# A minibinder against a Gemmatimonadota four helix bundle protein

The target is a four helix bundle protein from Gemmatimonadota bacterium, possibly one domain of it.

Target sequence: MDRSFCGVGRTPCSRPAIRRLPPDERFSLAAQWRRAAYSVALNLAEGAARTSRANFRRHVDIARGSLDELESILELVRALDYLSESELQALRASRSNCAKMVAGLLRRLRDD

Starting binder: PKKKKKRARENRRRVAKFVAKPLKKAAKRRRDDDDDDDEDVKAWEKAVRSVKSLIAAVLEYLDEDEEEE

Predicted complex (target, then binder):
Amino acid sequence: MDRSFCGVGRTPCSRPAIRRLPPDERFSLAAQWRRAAYSVALNLAEGAARTSRANFRRHVDIARGSLDELESILELVRALDYLSESELQALRASRSNCAKMVAGLLRRLRDD
Amino acid sequence: PKKKKKRARENRRRVAKFVAKPLKKAAKRRRDDDDDDDEDVKAWEKAVRSVKSLIAAVLEYLDEDEEEE
Repeated sequence: MDRSFCGVGRTPCSRPAIRRLPPDERFSLAAQWRRAAYSVALNLAEGAARTSRANFRRHVDIARGSLDELESILELVRALDYLSESELQALRASRSNCAKMVAGLLRRLRDD
Repeated sequence: PKKKKKRARENRRRVAKFVAKPLKKAAKRRRDDDDDDDEDVKAWEKAVRSVKSLIAAVLEYLDEDEEEE
């Protein structure tokens, strides 16, 4: 039995877990991950370009939704055991910090 | 291997420029407003910095996958 062939009944394989997916599924997952991350930045920039506070808030809320999508992607990857815990924790920490900053901004925009 | 590593680094650089340009323009516009609520500006700037860090972390991980070849 090949050690690179980590079966269900053995200890989880080490990182990087994403390579265990078929190549086209890895590409699709990576593309979705990139798209969600970019969407956060683009919606923040789009909101700040708007002249009305309501439109600004709307785009910041869309950015928050993209952060929620990133969390869902990370939860899926964790549930499927495709990433090491340390890789997941670093990504979750970056996402969580960004979510905190965006939530603070959203709260300020909602005061009106 | 050398060409592959250079391409990944170049892609990260292009994405950083793509994301940074509209964010820099938006930051300048907010500072030029005569609305003097410093906490609103600080909150937006914190969000922008955190987004840049998040994108860098995502790309670093995904690009690390390329080195297994």

All structures and binding effects here come from computation, not measurement.

## The binder's loop and flanking helices

Q: Do tyrosine in place of binder Asp36 and isoleucine in place of Val58 weaken or strengthen the predicted grip?

A: They strengthen it. Loop residue Asp36 has no lasting contact, whereas tyrosine lies against target Arg53 and Phe56. Ile58, in the second helix, keeps target Trp33 and Ala37 and adds Leu70. Either added surface may help. This design becomes the parent sequence, the best so far, which only a better design replaces.

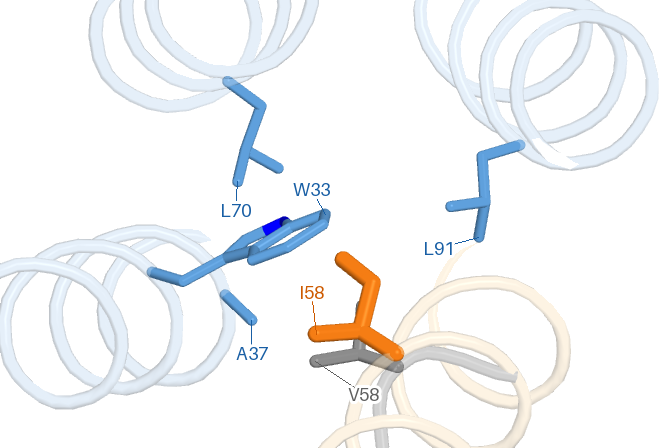
Isoleucine (orange) in place of Val58 (gray), with target Trp33, Ala37, Leu70 and Leu91 (blue). These views use one predicted model apiece and draw its polar contacts as dashes; the text goes by what most predictions agree on, which may be fewer bonds.

Q: Were the binder to carry leucine in place of Arg30 and isoleucine in place of Leu62, how would it fare?

A: Better than the parent sequence, by prediction, so both mutations stay. In the first helix, Leu30 gives up arginine's hydrogen bonds to the target backbone but still meets target Phe56, plausibly a good partner for an uncharged chain. Ile62 retains target Ala30, Trp33 and Arg34. The contacts do not settle which mutation helps.

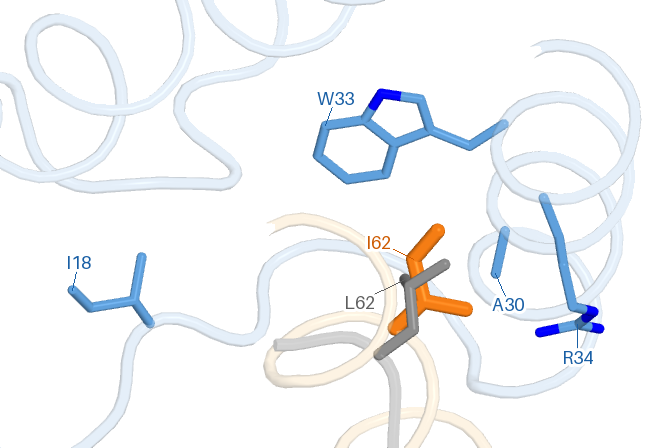
Isoleucine in place of Leu62, with target Ile18, Ala30, Trp33 and Arg34.

Q: What does leucine in place of binder Asp35 do to the interaction?

A: Nothing notable is predicted. Both residues hydrogen-bond to target Arg53 through their own backbone, which may be why the side chain matters little.

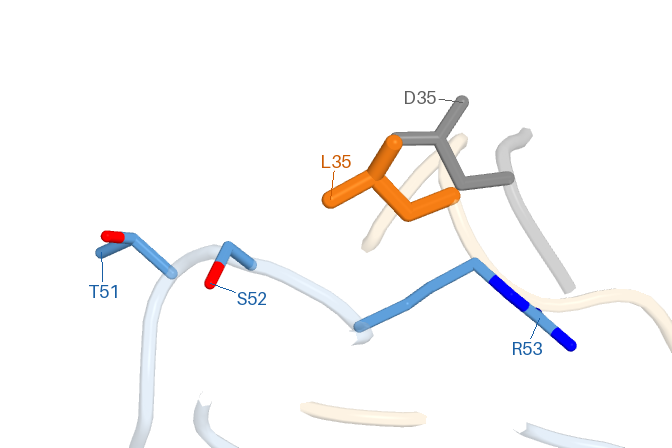
Leucine in place of Asp35, with target Thr51, Ser52 and Arg53.

Q: Is weaker binding predicted with methionine in place of binder Ala26?

A: No, comparable binding is expected. Alanine grazes target Ala45 and Ala48, while methionine rests on Ala48 and Phe56. Binder Leu23 loses target Ala45, perhaps offsetting the longer reach.

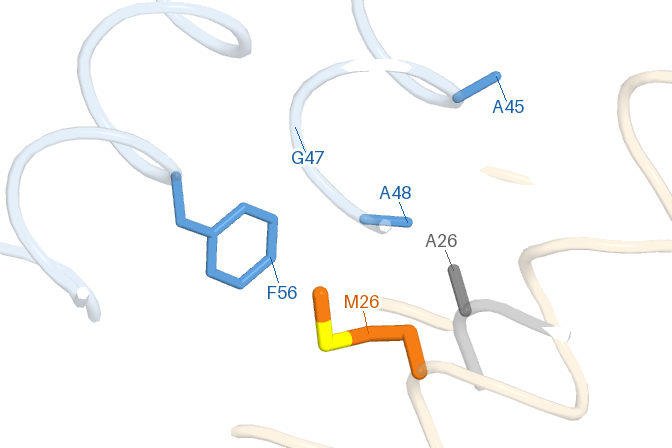
Methionine in place of Ala26, with target Ala45, Gly47, Ala48 and Phe56.

## Around target Tyr38

Q: Do glutamate in place of binder Lys28 and leucine in place of Ile55 weaken or strengthen the modelled grip?

A: Neither, the predicted grip is essentially unchanged. Position 28 stays clear of the target with either charge. Leu55 adds target Tyr38 to Ala37, but binder Val19 loses target Ala41.

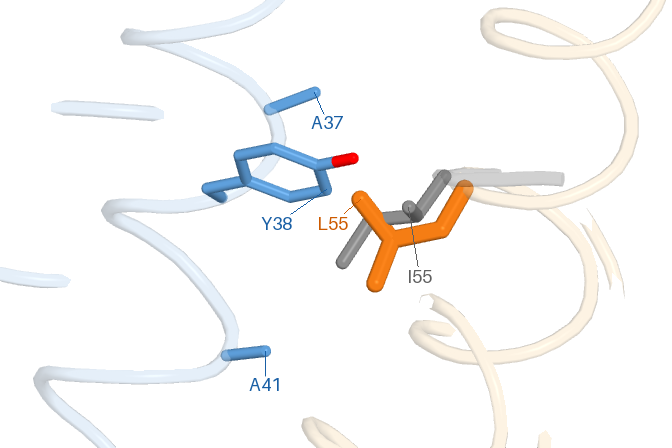
Leucine in place of Ile55, with target Ala37, Tyr38 and Ala41.

Q: How would the binder fare with isoleucine in place of Leu59?

A: Likely on par with the parent sequence. Both isomers sit against target Arg34 and Tyr38, suggesting that this surface tolerates either branching pattern.

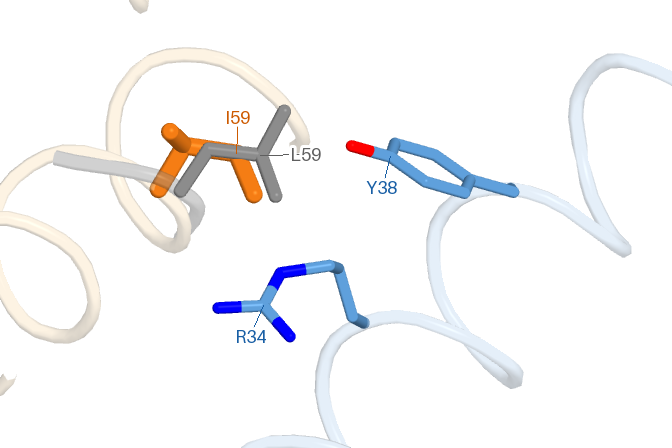
Isoleucine in place of Leu59, with target Arg34 and Tyr38.

## The binder's ends, loop and first helix

Q: What happens with glycine in place of binder Lys4, glutamate in place of Asp35, arginine in place of Lys46 and leucine in place of Asp65?

A: The predicted interaction tightens, and all four carry forward. Asp65 only brushes target Arg19, whereas leucine nestles among target Ile18, Leu29, Ala30, Trp33 and Tyr82, a hydrophobic patch, and its backbone hydrogen-bonds to Arg26. Gly4 removes a positive charge near target Arg19. Glu35 loses the backbone bond to target Arg53, and Arg46 stays on target Met101. Leu65 is the likeliest contributor, though it is not tested alone.

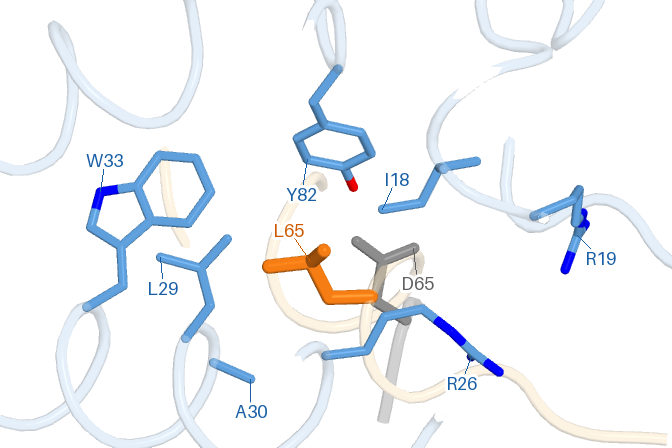
Leucine in place of Asp65, with target Ile18, Arg19, Arg26, Leu29, Ala30, Trp33 and Tyr82.

Q: Is weaker binding expected with isoleucine in place of binder Leu23, serine in place of Ala26, phenylalanine in place of Tyr36 and aspartate in place of Glu64?

A: No, similar binding is predicted. Ile23 loses target Ala41 and only skims Ala45, while Ser26 hydrogen-bonds to the target backbone at Ala45 and Ala49. Phe36 keeps tyrosine's partners and adds target Leu109, and Asp64 preserves a salt bridge to target Arg15. Gains and losses may cancel.

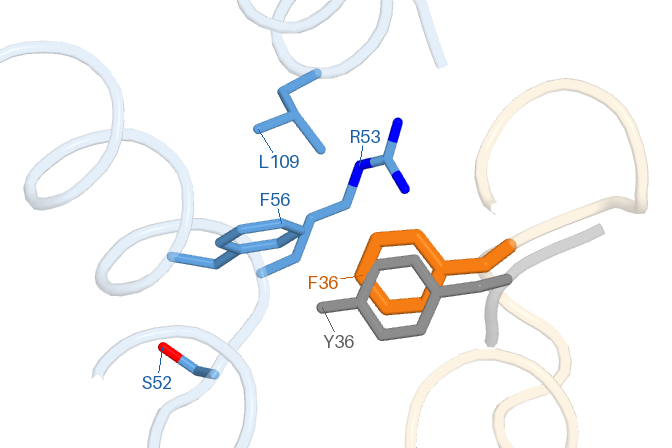
Phenylalanine in place of Tyr36, with target Ser52, Arg53, Phe56 and Leu109.

Q: Do phenylalanine in place of binder Tyr36 and aspartate in place of Glu69 weaken or strengthen the computed grip?

A: Neither, by prediction. The ring still meets target Arg53 and Phe56, so tyrosine's hydroxyl seems dispensable. The terminal residue goes from no contact to merely skimming target Arg19.

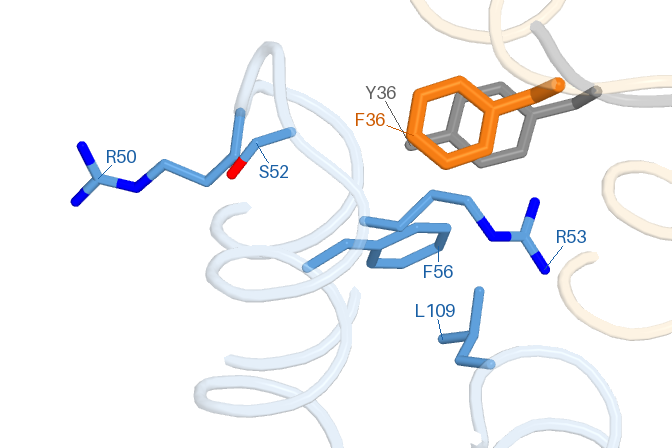
Phenylalanine in place of Tyr36, with target Arg50, Ser52, Arg53, Phe56 and Leu109.

Q: How would the binder fare with alanine in place of Leu23, tryptophan in place of Arg29, phenylalanine in place of Leu30 and isoleucine in place of Ala47?

A: Likely worse than the parent sequence, which stands. Ala23 loses target Ala41 and Ala45, and Trp29 forfeits a hydrogen bond to the target Arg50 backbone. Trp29 and Phe30 both lean on target Phe56 while binder Tyr36 loses it, suggesting crowding. Ile47 adds target Leu105. No single mutation can be blamed.

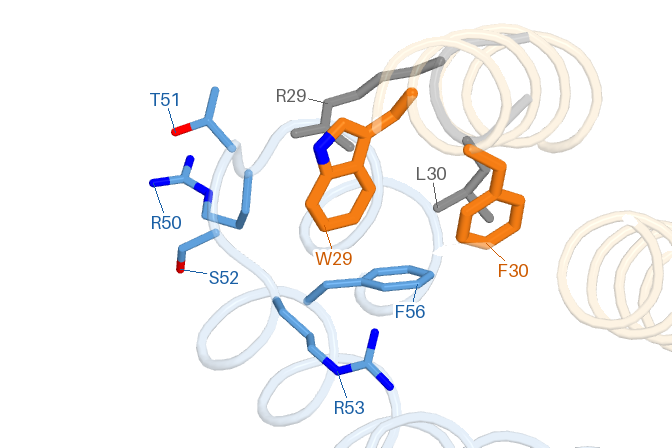
Tryptophan in place of Arg29 and phenylalanine in place of Leu30, with target Arg50, Thr51, Ser52, Arg53 and Phe56, the old binder overlaid on the new pose.

## Along the binder's second helix

Q: What does tyrosine in place of binder Trp44 do to the interaction?

A: The modelled interaction holds. Tyrosine lacks tryptophan's hydrogen bond to the target Leu44 backbone but covers target Leu44, Ala48, Phe56 and Leu105. Either aromatic apparently suits this hydrophobic site.

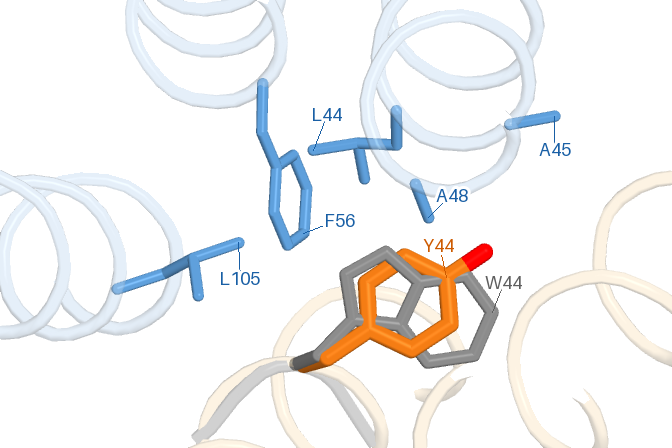
Tyrosine in place of Trp44, with target Leu44, Ala45, Ala48, Phe56 and Leu105.

Q: Is weaker binding predicted with tyrosine in place of binder Trp44 plus glutamine in place of Glu69?

A: No, comparable binding is expected. Here Tyr44 does make that hydrogen bond, to no evident benefit. Gln69 only grazes target Pro23 and Arg26.

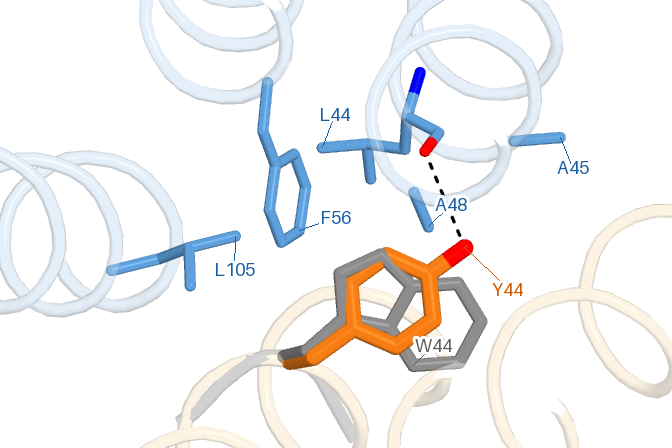
Tyrosine in place of Trp44, with target Leu44, Ala45, Ala48, Phe56 and Leu105.

Q: Does lysine in place of binder Arg46 weaken or strengthen the predicted grip?

A: Neither, the computed grip stays about level. Both long chains lie along target Met101, so arginine probably contributed little when it arrived alongside Leu65.

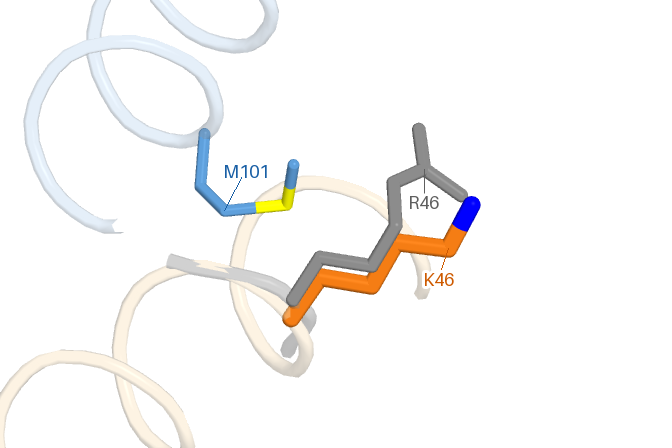
Lysine in place of Arg46, with target Met101.

Q: How would the binder fare with threonine in place of Glu39 and proline in place of Leu65?

A: Worse than the parent sequence, by prediction, so both are dropped. Thr39 makes firmer contact with target Arg108, but Pro65 abandons leucine's hydrophobic patch, and binder Tyr61 loses target Trp33 and Tyr82. Proline, lacking a backbone amide hydrogen, disrupts helices and is the likelier cause.

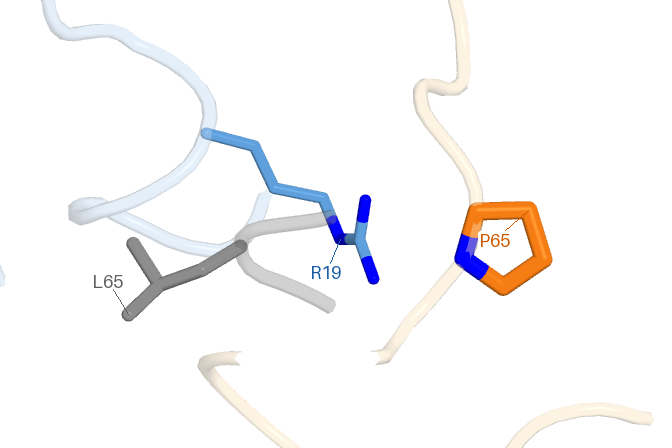
Proline in place of Leu65, with target Arg19, the old binder overlaid on the new pose.

Q: What do methionine in place of binder Leu54 and glutamine in place of Glu60 do to the interaction?

A: Nothing notable is predicted. Met54 trades target Ser94 for Leu67 and Leu70 while keeping Arg95 and Cys98, apparently an even exchange. Neither residue at position 60 engages the target.

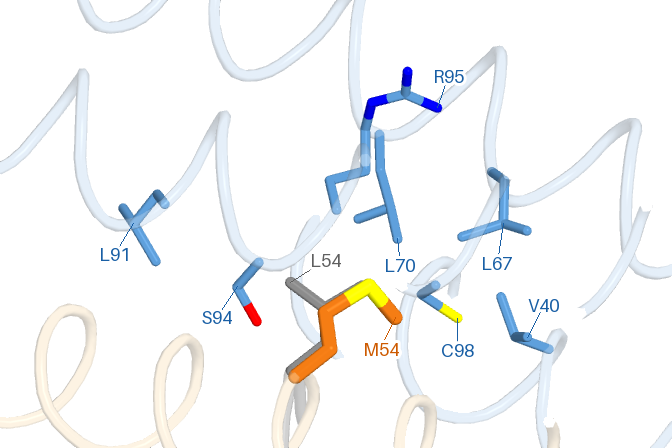
Methionine in place of Leu54, with target Val40, Leu67, Leu70, Leu91, Ser94, Arg95 and Cys98.

Q: Is weaker binding expected with leucine in place of binder Ser50?

A: No, better binding is predicted, and this lone mutation stays. Serine touches target Cys98, whereas leucine spans target Asn97 and Met101. Covering methionine with a larger hydrophobic chain plausibly outweighs the contacts lost by binder Ala43 and Ala47.

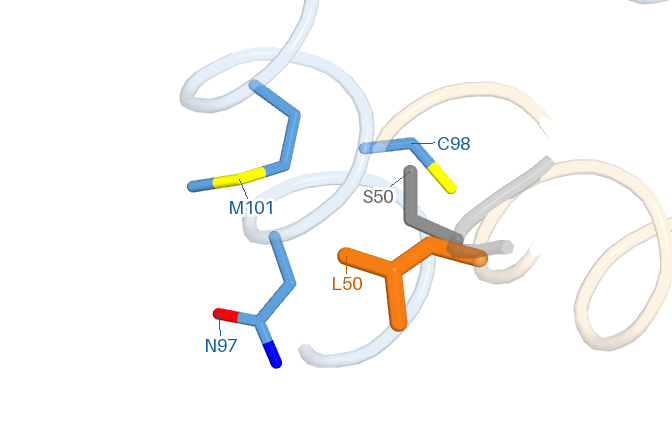
Leucine in place of Ser50, with target Asn97, Cys98 and Met101.

## What the target wants

The Leu50 design is the best overall, predicted to bind far better than the starting binder, with a confidently modelled interface.

Final binder: PKKGKKRARENRRRVAKFVAKPLKKAAKRLRDDDEYDDEDVKAWERAVRLVKSLIAAILEYIDELEEEE

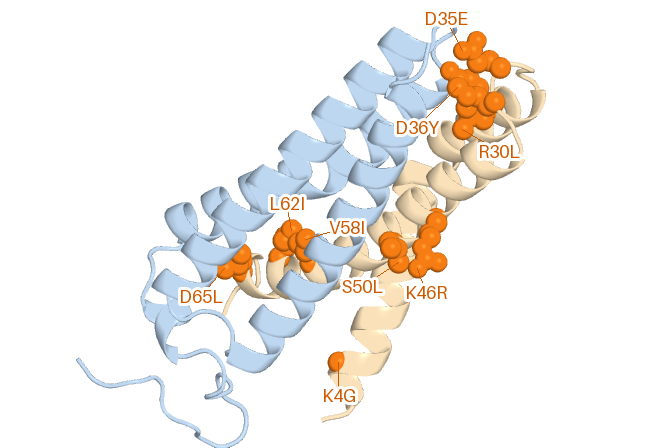
The final complex, target pale blue and binder pale orange, with side chains that differ from the start as orange spheres.

The predictions favor a hydrophobic face along the binder's second helix: Leu50 against target Met101, leucine or methionine at 54 by target Cys98, and Ile58, Tyr61, Ile62 and Leu65 around target Trp33. Positions 55 and 59 accept leucine or isoleucine. Near target Phe56, they favor aromatics at binder positions 36 and 44, with leucine at 30. Only Leu50 shows a gain in isolation.

At the edges, binder Asp37, Asp40, Glu64, Glu66 and Glu67 form modelled salt bridges with target arginines, while the tested mutations at 28, 35, 46, 60 and 69 appear to matter little. The predictions argue against proline at 65, and against bulky rings at 29 and 30 combined with a trimmed Leu23 and an enlarged Ala47.